Side-chain substitutions in a minibinder against CB076

The starting design is an 80-residue minibinder, modelled with its second and third helices resting against the CB076 protein from Euteleostomi. All structures and binding outcomes here are computed, not measured.

Target sequence: MSSEAVLTVRLVRSFEHRNFKPVVLRGVNLDQKVEDFIAFVKNDVSTRSGLPPPFKKFDYDTMKIIHQAHGAKTNELVMSLEDDEKLILRNGLDLRSCGIANETELAFFKMADYEKYKANPQTVW

Starting binder sequence: GPKEPYTEEEFIARIDKLLDEIAIAKKTSRREYERLWEEYLYNYDMVEFLLDENGPTENSASYKNQMARLKKRFYRLKYQ

Predicted structure:
Amino acid sequence: MSSEAVLTVRLVRSFEHRNFKPVVLRGVNLDQKVEDFIAFVKNDVSTRSGLPPPFKKFDYDTMKIIHQAHGAKTNELVMSLEDDEKLILRNGLDLRSCGIANETELAFFKMADYEKYKANPQTVW
Amino acid sequence: GPKEPYTEEEFIARIDKLLDEIAIAKKTSRREYERLWEEYLYNYDMVEFLLDENGPTENSASYKNQMARLKKRFYRLKYQ
């Protein structure tokens, strides 16, 4: 039953400045609930010696699957602005049911910041 | 290395200096430009972090204004 997945999580402080840092999580059980995974990642991040303090204590509240569409503008964006209904993880579901598999990349961010960015999707850097 | 900044004012002063260095590195060394860009983001994040942690003070408006000006300077460097 060990569904040991390796996931990459982009910790996003800013969309417009593309200010993010990836962390790799190994041995992730894809049958755990979204809310349990979010809590785990927040706790794990808070203890990582390689992360600057601003990334450890930021109020990340939402995860979205990062789809790397062929030829997409992903190198200008933290993630696609499309398909929130399908790609934003919902509490109460397990990770597998959200479409997460081994090697899936997720963004972890503050929803309020994402909504502000979507209203005016401009990259400043 | 040099003494690390600890206050909003010290981080802001470092950002100001970094932007001068970034302008030079952009024209002379891609590797140094990328390194300085990372250092800029770190110091910028530290100011934002400290402004949140310390809450509003009599200096907060001044620091926010200085940060706004530095952000505009950074923006122009991106588009040169």

On the binder's second helix, Asp45 forms a salt bridge with target Arg13, hydrogen bonds to Asn19 and lies against Pro54. Binder Leu41 also meets target Asn19. Binder Tyr42, Met46 and Phe49 cover the target's Pro52, Pro53 and Pro54, where a loop enters a short helix, and binder Glu53 pairs with target Lys57. Binder Trp37 joins Phe74, Tyr75, Lys78 and Tyr79 from the third helix around the target's tail, Thr123 to Trp125. This design is the first running best.

1. Could you say whether M46R is favourable for binding? No, it is predicted to be strongly unfavourable. Binder Met46 rests on target Pro54, and with arginine there the complex cannot be modelled reliably. A proline ring offers nothing to balance a charge, so a nonpolar neighbour probably suits it better. Met46 stays.

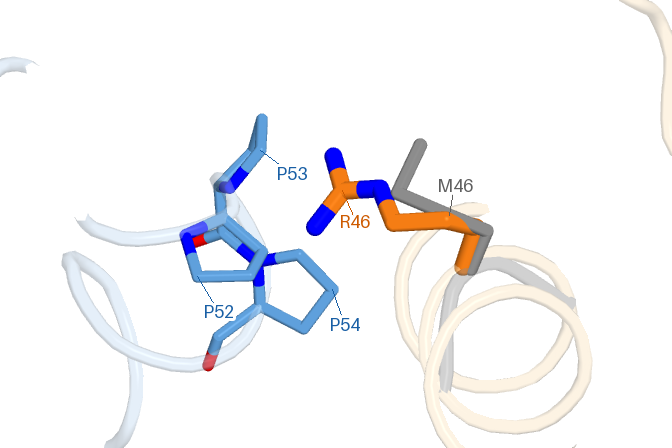
M46R is overlaid on the earlier pose near target Pro52, Pro53 and Pro54, with the old side chain gray, the new one orange and target residues blue. In every panel, a dashed line is a polar contact in that particular model; the text goes by what most predictions agree on, which may be fewer bonds.

2. If L41S/K71L were the only difference from the running best, would binding remain the same? No, it is expected to fall sharply. Beforehand, binder Leu41 lies against target Asn19 and binder Lys71 grazes target His17; afterwards there is no dependable placement. Serine offers less packing surface and leucine removes a charge, but their effects cannot be separated. Both are dropped.

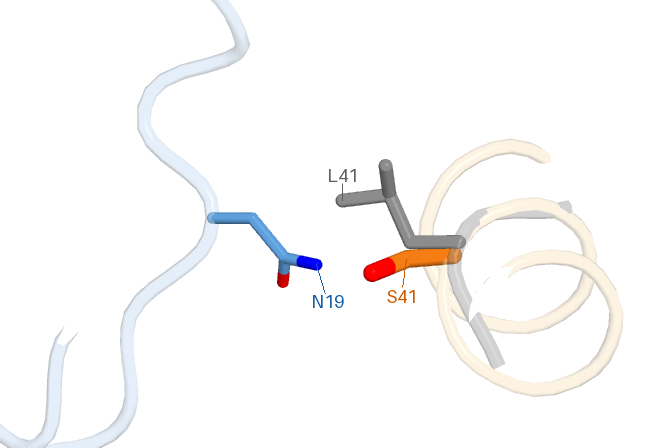
L41S is superimposed on the earlier pose beside target Asn19.

3. Is W37M/K78F a gain, a loss or a wash? A predicted wash. Binder Met37 takes over the tryptophan's contact with target Trp125, while binder Phe78 keeps the lysine's contact with target Val124 but not with Trp125. Similar nonpolar packing against the tail may explain the tie, and the running best is unchanged.

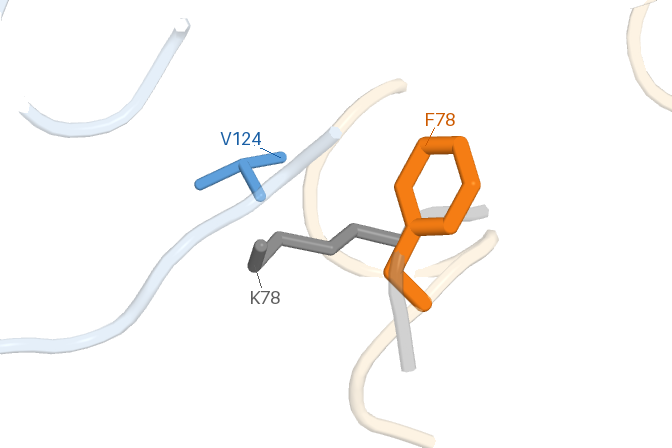
K78F appears beside target Val124, with the old binder overlaid on the new pose.

4. Should the D45Q/K78F candidate bind worse than the running best? Yes, far worse by prediction, with no trustworthy pose. Glutamine lacks the charge that pairs binder Asp45 with target Arg13, and phenylalanine replaces the binder lysine lying on target Val124 and Trp125. Since K78F is tolerated in candidate 3, suspicion falls on D45Q, although it is not tested alone. Neither is kept.

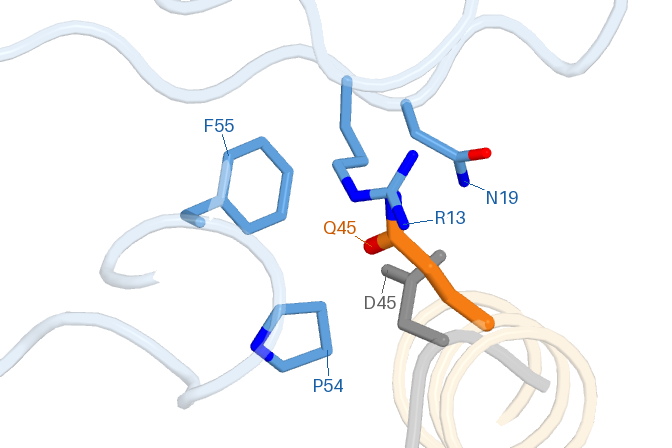
D45Q is shown among target Arg13, Asn19, Pro54 and Phe55.

5. Does Y42F gain or lose affinity for the target? Neither; computed affinity is about the same. Either ring at binder position 42 sits against target Pro52, suggesting that the aromatic surface makes the contact and the hydroxyl adds little. Tyr42 remains.

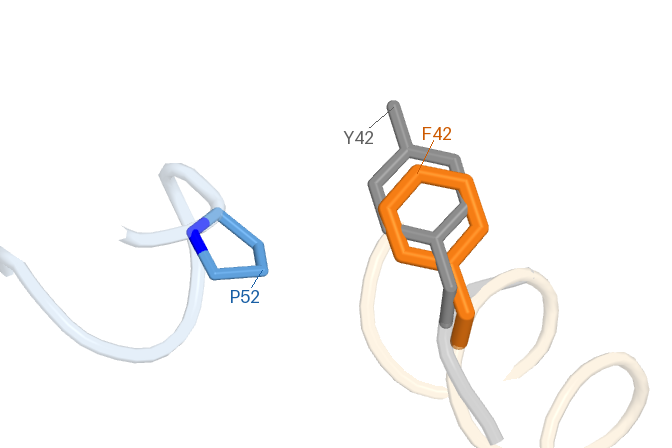
Y42F is shown next to target Pro52.

6. Would you call Y75T a favourable change? Yes, predicted binding improves. Binder Tyr75 leans on target Val124, whereas the smaller threonine only brushes Glu16 and His17 in a target loop. Such light contact hardly explains the gain, though removing the bulky ring may let the third helix settle nearer that loop. Y75T enters the running best.

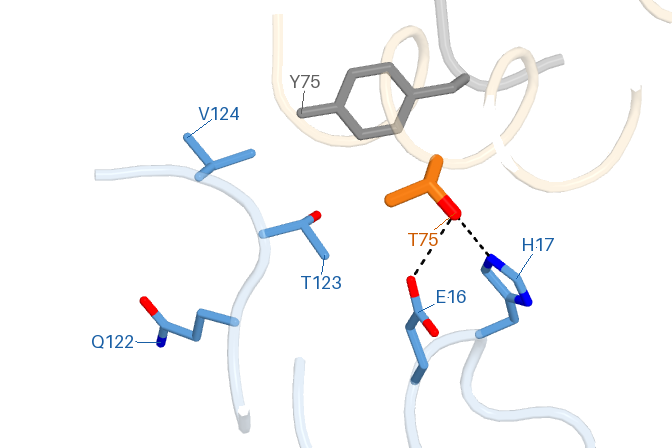
Y75T is drawn with target Glu16, His17, Gln122, Thr123 and Val124.

7. With M46F/F49I as the only difference, would binding hold steady? No, the modelled decrease is large. Binder Met46 and Phe49 share target Pro54, with Phe49 also reaching Pro53 and Lys57, and the candidate has no convincing bound arrangement. A rigid ring and a branched side chain may fit this surface poorly despite being nonpolar, but either could be responsible. Both are set aside.

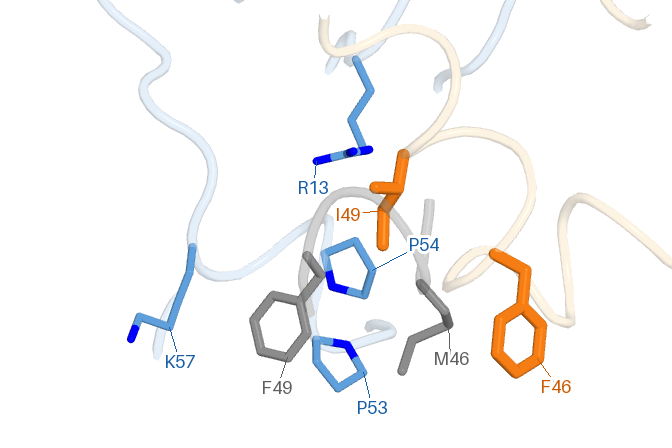
M46F/F49I is overlaid on the earlier pose by target Arg13, Pro53, Pro54 and Lys57.

8. A quick check on E4Y/K78E: gain, loss or wash? A predicted gain. In a binder loop, Glu4 has no lasting target contact, but Tyr4 reaches target Pro53. Binder Lys78, by now only skimming target Glu16, becomes a glutamate that forms a salt bridge with target Arg18. Elsewhere, binder Trp37 meets target Arg18, binder Met46 extends to target Pro53, and binder Lys71 pairs with target Glu16. Both proline coverage and charge pairing plausibly help, and the substitutions are carried forward together.

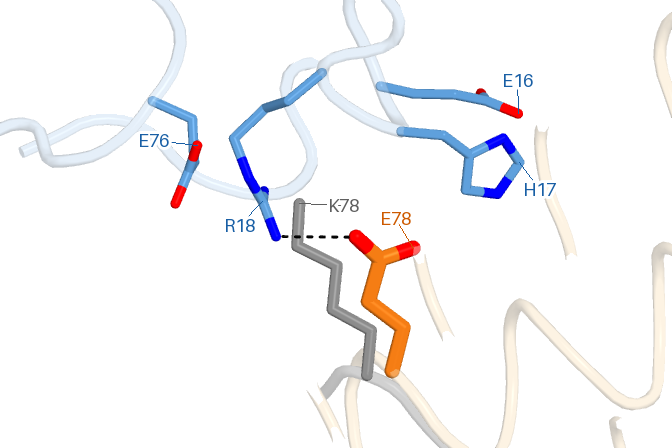
K78E is shown with target Glu16, His17, Arg18 and Glu76.

9. Should K71Q/E78N be expected to bind worse than the running best? No, it is predicted to bind about as well. The neutral amides give up the salt bridges to target Glu16 and Arg18; binder Gln71 still touches target His17, while Asn78 has no steady partner. Binder Trp37 also leaves target Arg18, and binder Thr75 loses its hydrogen bond to target His17. These losses do not explain a tie, though exposed charge pairs often contribute little in water. Lys71 and Glu78 stay.

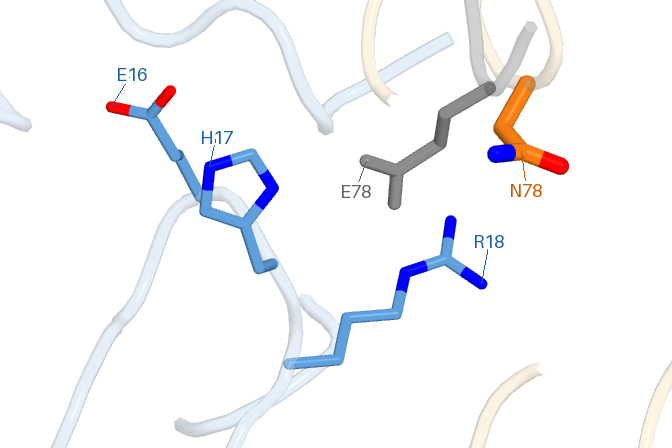
E78N is drawn beside target Glu16, His17 and Arg18.

10. Does affinity rise or fall with Y79R? Neither; the prediction is essentially unchanged. At this stage binder Tyr79 hydrogen bonds to the backbone of target Glu16, whereas arginine makes only glancing contact with target Trp125. That hydrogen bond appears dispensable, but the running best keeps its tyrosine.

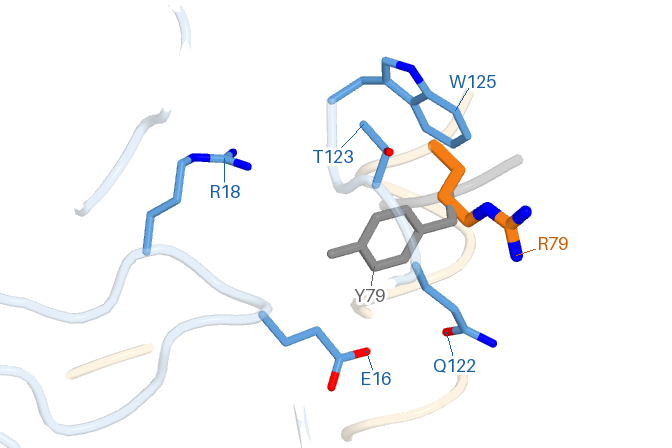
Y79R appears with target Glu16, Arg18, Gln122, Thr123 and Trp125.

11. Is I15A/F49L favourable for binding the target? Yes, it is computed to be favourable. Binder position 15, in the first helix, makes no lasting target contact before or after, and Leu49 covers target Pro53, Pro54 and Lys57 as phenylalanine does. Binder Tyr4 gains a hydrogen bond to target Lys57, although binder Lys3 brings a like charge near that lysine. Binder Met46 loses target Pro53, and binder Glu78 loses its bridge to target Arg18. These mixed changes give no clear cause, and both substitutions join the running best.

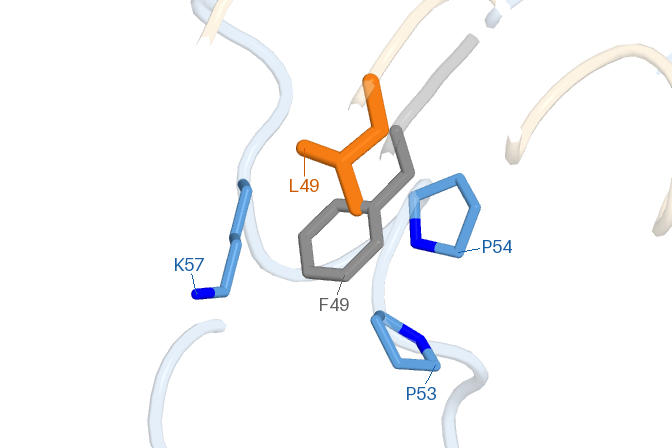
F49L is shown against target Pro53, Pro54 and Lys57.

12. If only E38F/L41A were changed, would binding stay the same? No, it is predicted to drop steeply. Binder Glu38 has a salt bridge with target Lys21, which phenylalanine trades for faint contact with Arg18 and Asn19. Binder Ala41 still meets target Asn19, with a smaller side chain, and binder Tyr79 comes away from target Trp125. Lost charge pairing, thinner packing or both could account for the drop. Neither substitution is retained.

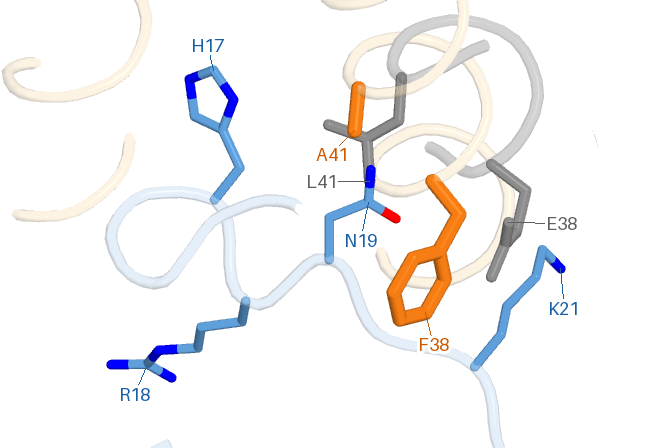
E38F/L41A is drawn with target His17, Arg18, Asn19 and Lys21.

13. What about L41Y/Y79E: gain, loss or wash? A modelled loss. Binder Tyr41 keeps the contact with target Asn19, lies against His17 and hydrogen bonds to the backbone of His17 and Arg18. Binder Glu79 gives up the tyrosine's contacts with target Glu16 and Trp125. The binder shifts, bringing its Tyr40 and Tyr44 onto target His17. The new contacts may come at the price of a poorer overall fit, or the added negative charge may hurt. The running best stands.

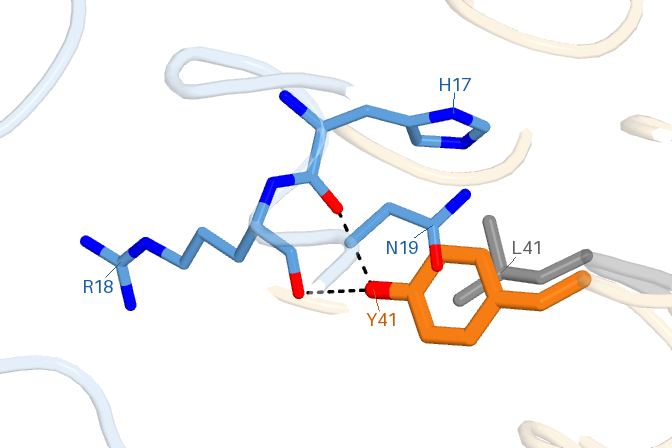
L41Y appears beside target His17, Arg18 and Asn19.

14. Would the Y4F candidate bind worse than the running best? No, its predicted binding is about the same. Binder Phe4 stays on target Pro53 but cannot make the tyrosine's hydrogen bond to target Lys57. As at position 42, the ring seems to matter more than its hydroxyl. Tyr4 is retained.

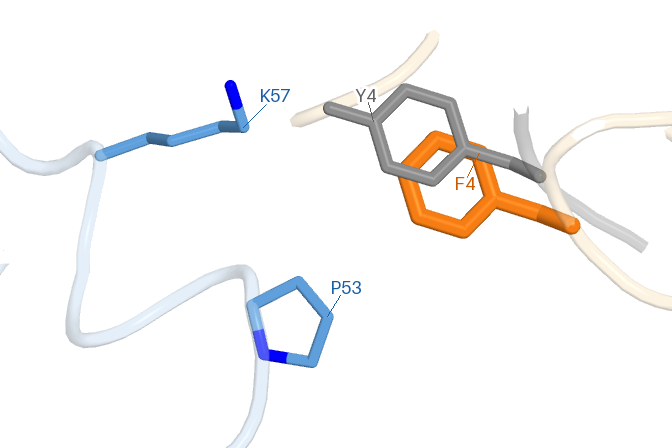
Y4F is shown with target Pro53 and Lys57.

15. Can you tell whether Y4L/E78K gains or loses affinity? It loses a great deal of predicted affinity. Binder Leu4 no longer holds target Pro53 or Lys57, and binder Lys78 lies on target Trp125 in place of the glutamate's hydrogen bond to His17. Binder Lys3 also moves away from target Lys57, evidently without making up the difference. The missing ring and the reversed charge are both plausible causes, and the pair is discarded.

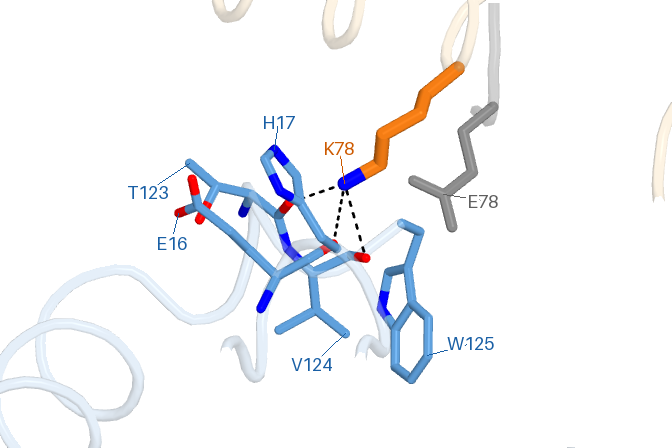
E78K is drawn with target Glu16, His17, Thr123, Val124 and Trp125.

16. Could K71R be a favourable change? It is predicted to be neutral. Binder Arg71 keeps the contact with target His17 but loses the salt bridge to Glu16, while binder Glu78 regains its bridge to target Arg18. The pairings may offset each other or, as candidate 9 suggests, count for little. Lys71 stays.

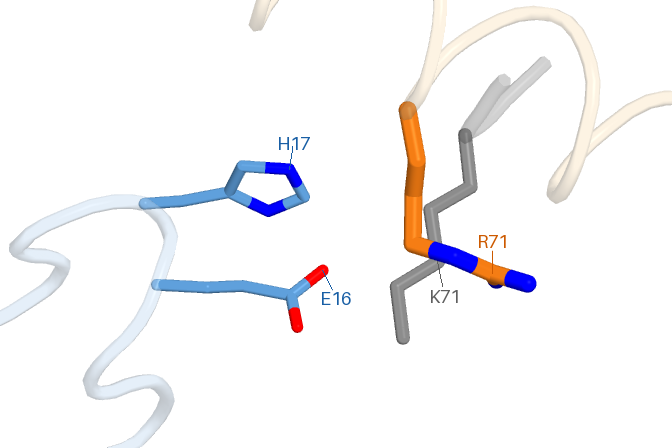
K71R is shown beside target Glu16 and His17.

17. Were D45L the only difference from the running best, would binding remain the same? No, it is expected to decrease greatly, and no reliable complex emerges. Leucine can reproduce neither the salt bridge from binder Asp45 to target Arg13 nor the hydrogen bond to target Asn19. Together with the glutamine in candidate 4, this suggests that the site needs a short, negatively charged side chain. Asp45 is kept.

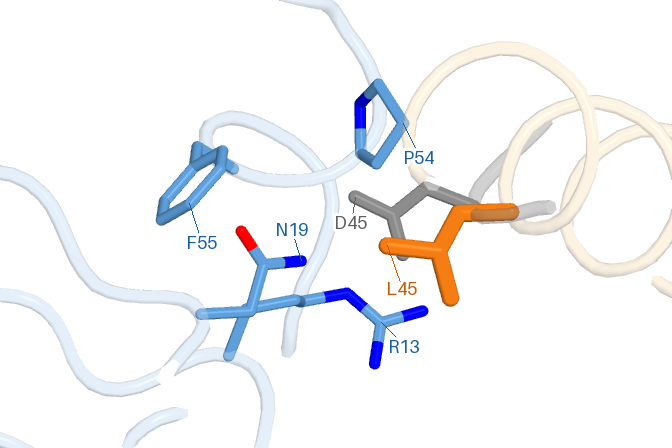
D45L appears among target Arg13, Asn19, Pro54 and Phe55.

The best design overall is candidate 11, which carries E4Y/I15A/F49L/Y75T/K78E relative to the start. Its predicted binding is far better than the starting design's, and its interface is modelled with confidence.

Final binder sequence: GPKYPYTEEEFIARADKLLDEIAIAKKTSRREYERLWEEYLYNYDMVELLLDENGPTENSASYKNQMARLKKRFTRLEYQ

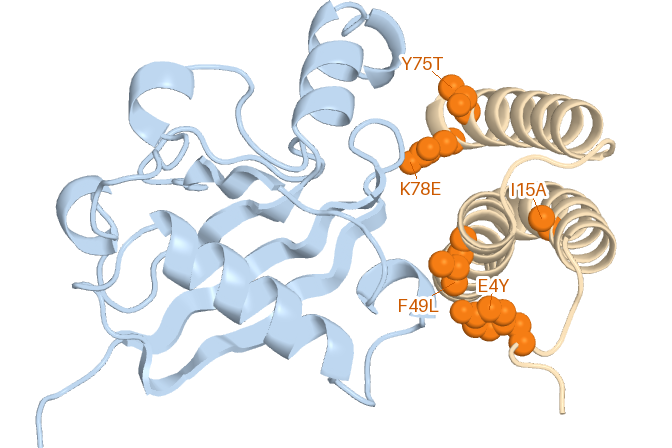
The whole final complex shows the target in pale blue and the binder in pale orange, with side chains that differ from the start as orange spheres.

The predictions favour a binder anchored by its second helix, with aspartate at position 45 facing target Arg13 and Asn19. Other acidic residues meet the target's positive charges in the final model: binder Glu38 pairs with target Lys21, Glu48 with Arg13 and Glu53 with Lys57, though none is tested alone. Leucine is the preferred choice at binder position 41, with the caution that every alternative comes with a second substitution.

Over the target's prolines, the predictions favour nonpolar side chains of suitable shape: methionine at binder position 46, aromatic rings at 4 and 42, with or without a hydroxyl, and leucine at 49, whose gain comes jointly with Ala15. On the third helix, they favour threonine over tyrosine at 75, near target His17. Binder positions 71, 78 and 79 are more forgiving, with Glu78 present in the best design but apparently not essential.

The clearest things to avoid are a hydrophobic replacement for binder Asp45 and arginine at 46. The paired substitutions also advise against neutralising 45, combining Phe46 with Ile49, shrinking 41 while removing the acid at 38, and giving up the ring at 4 while returning lysine to 78.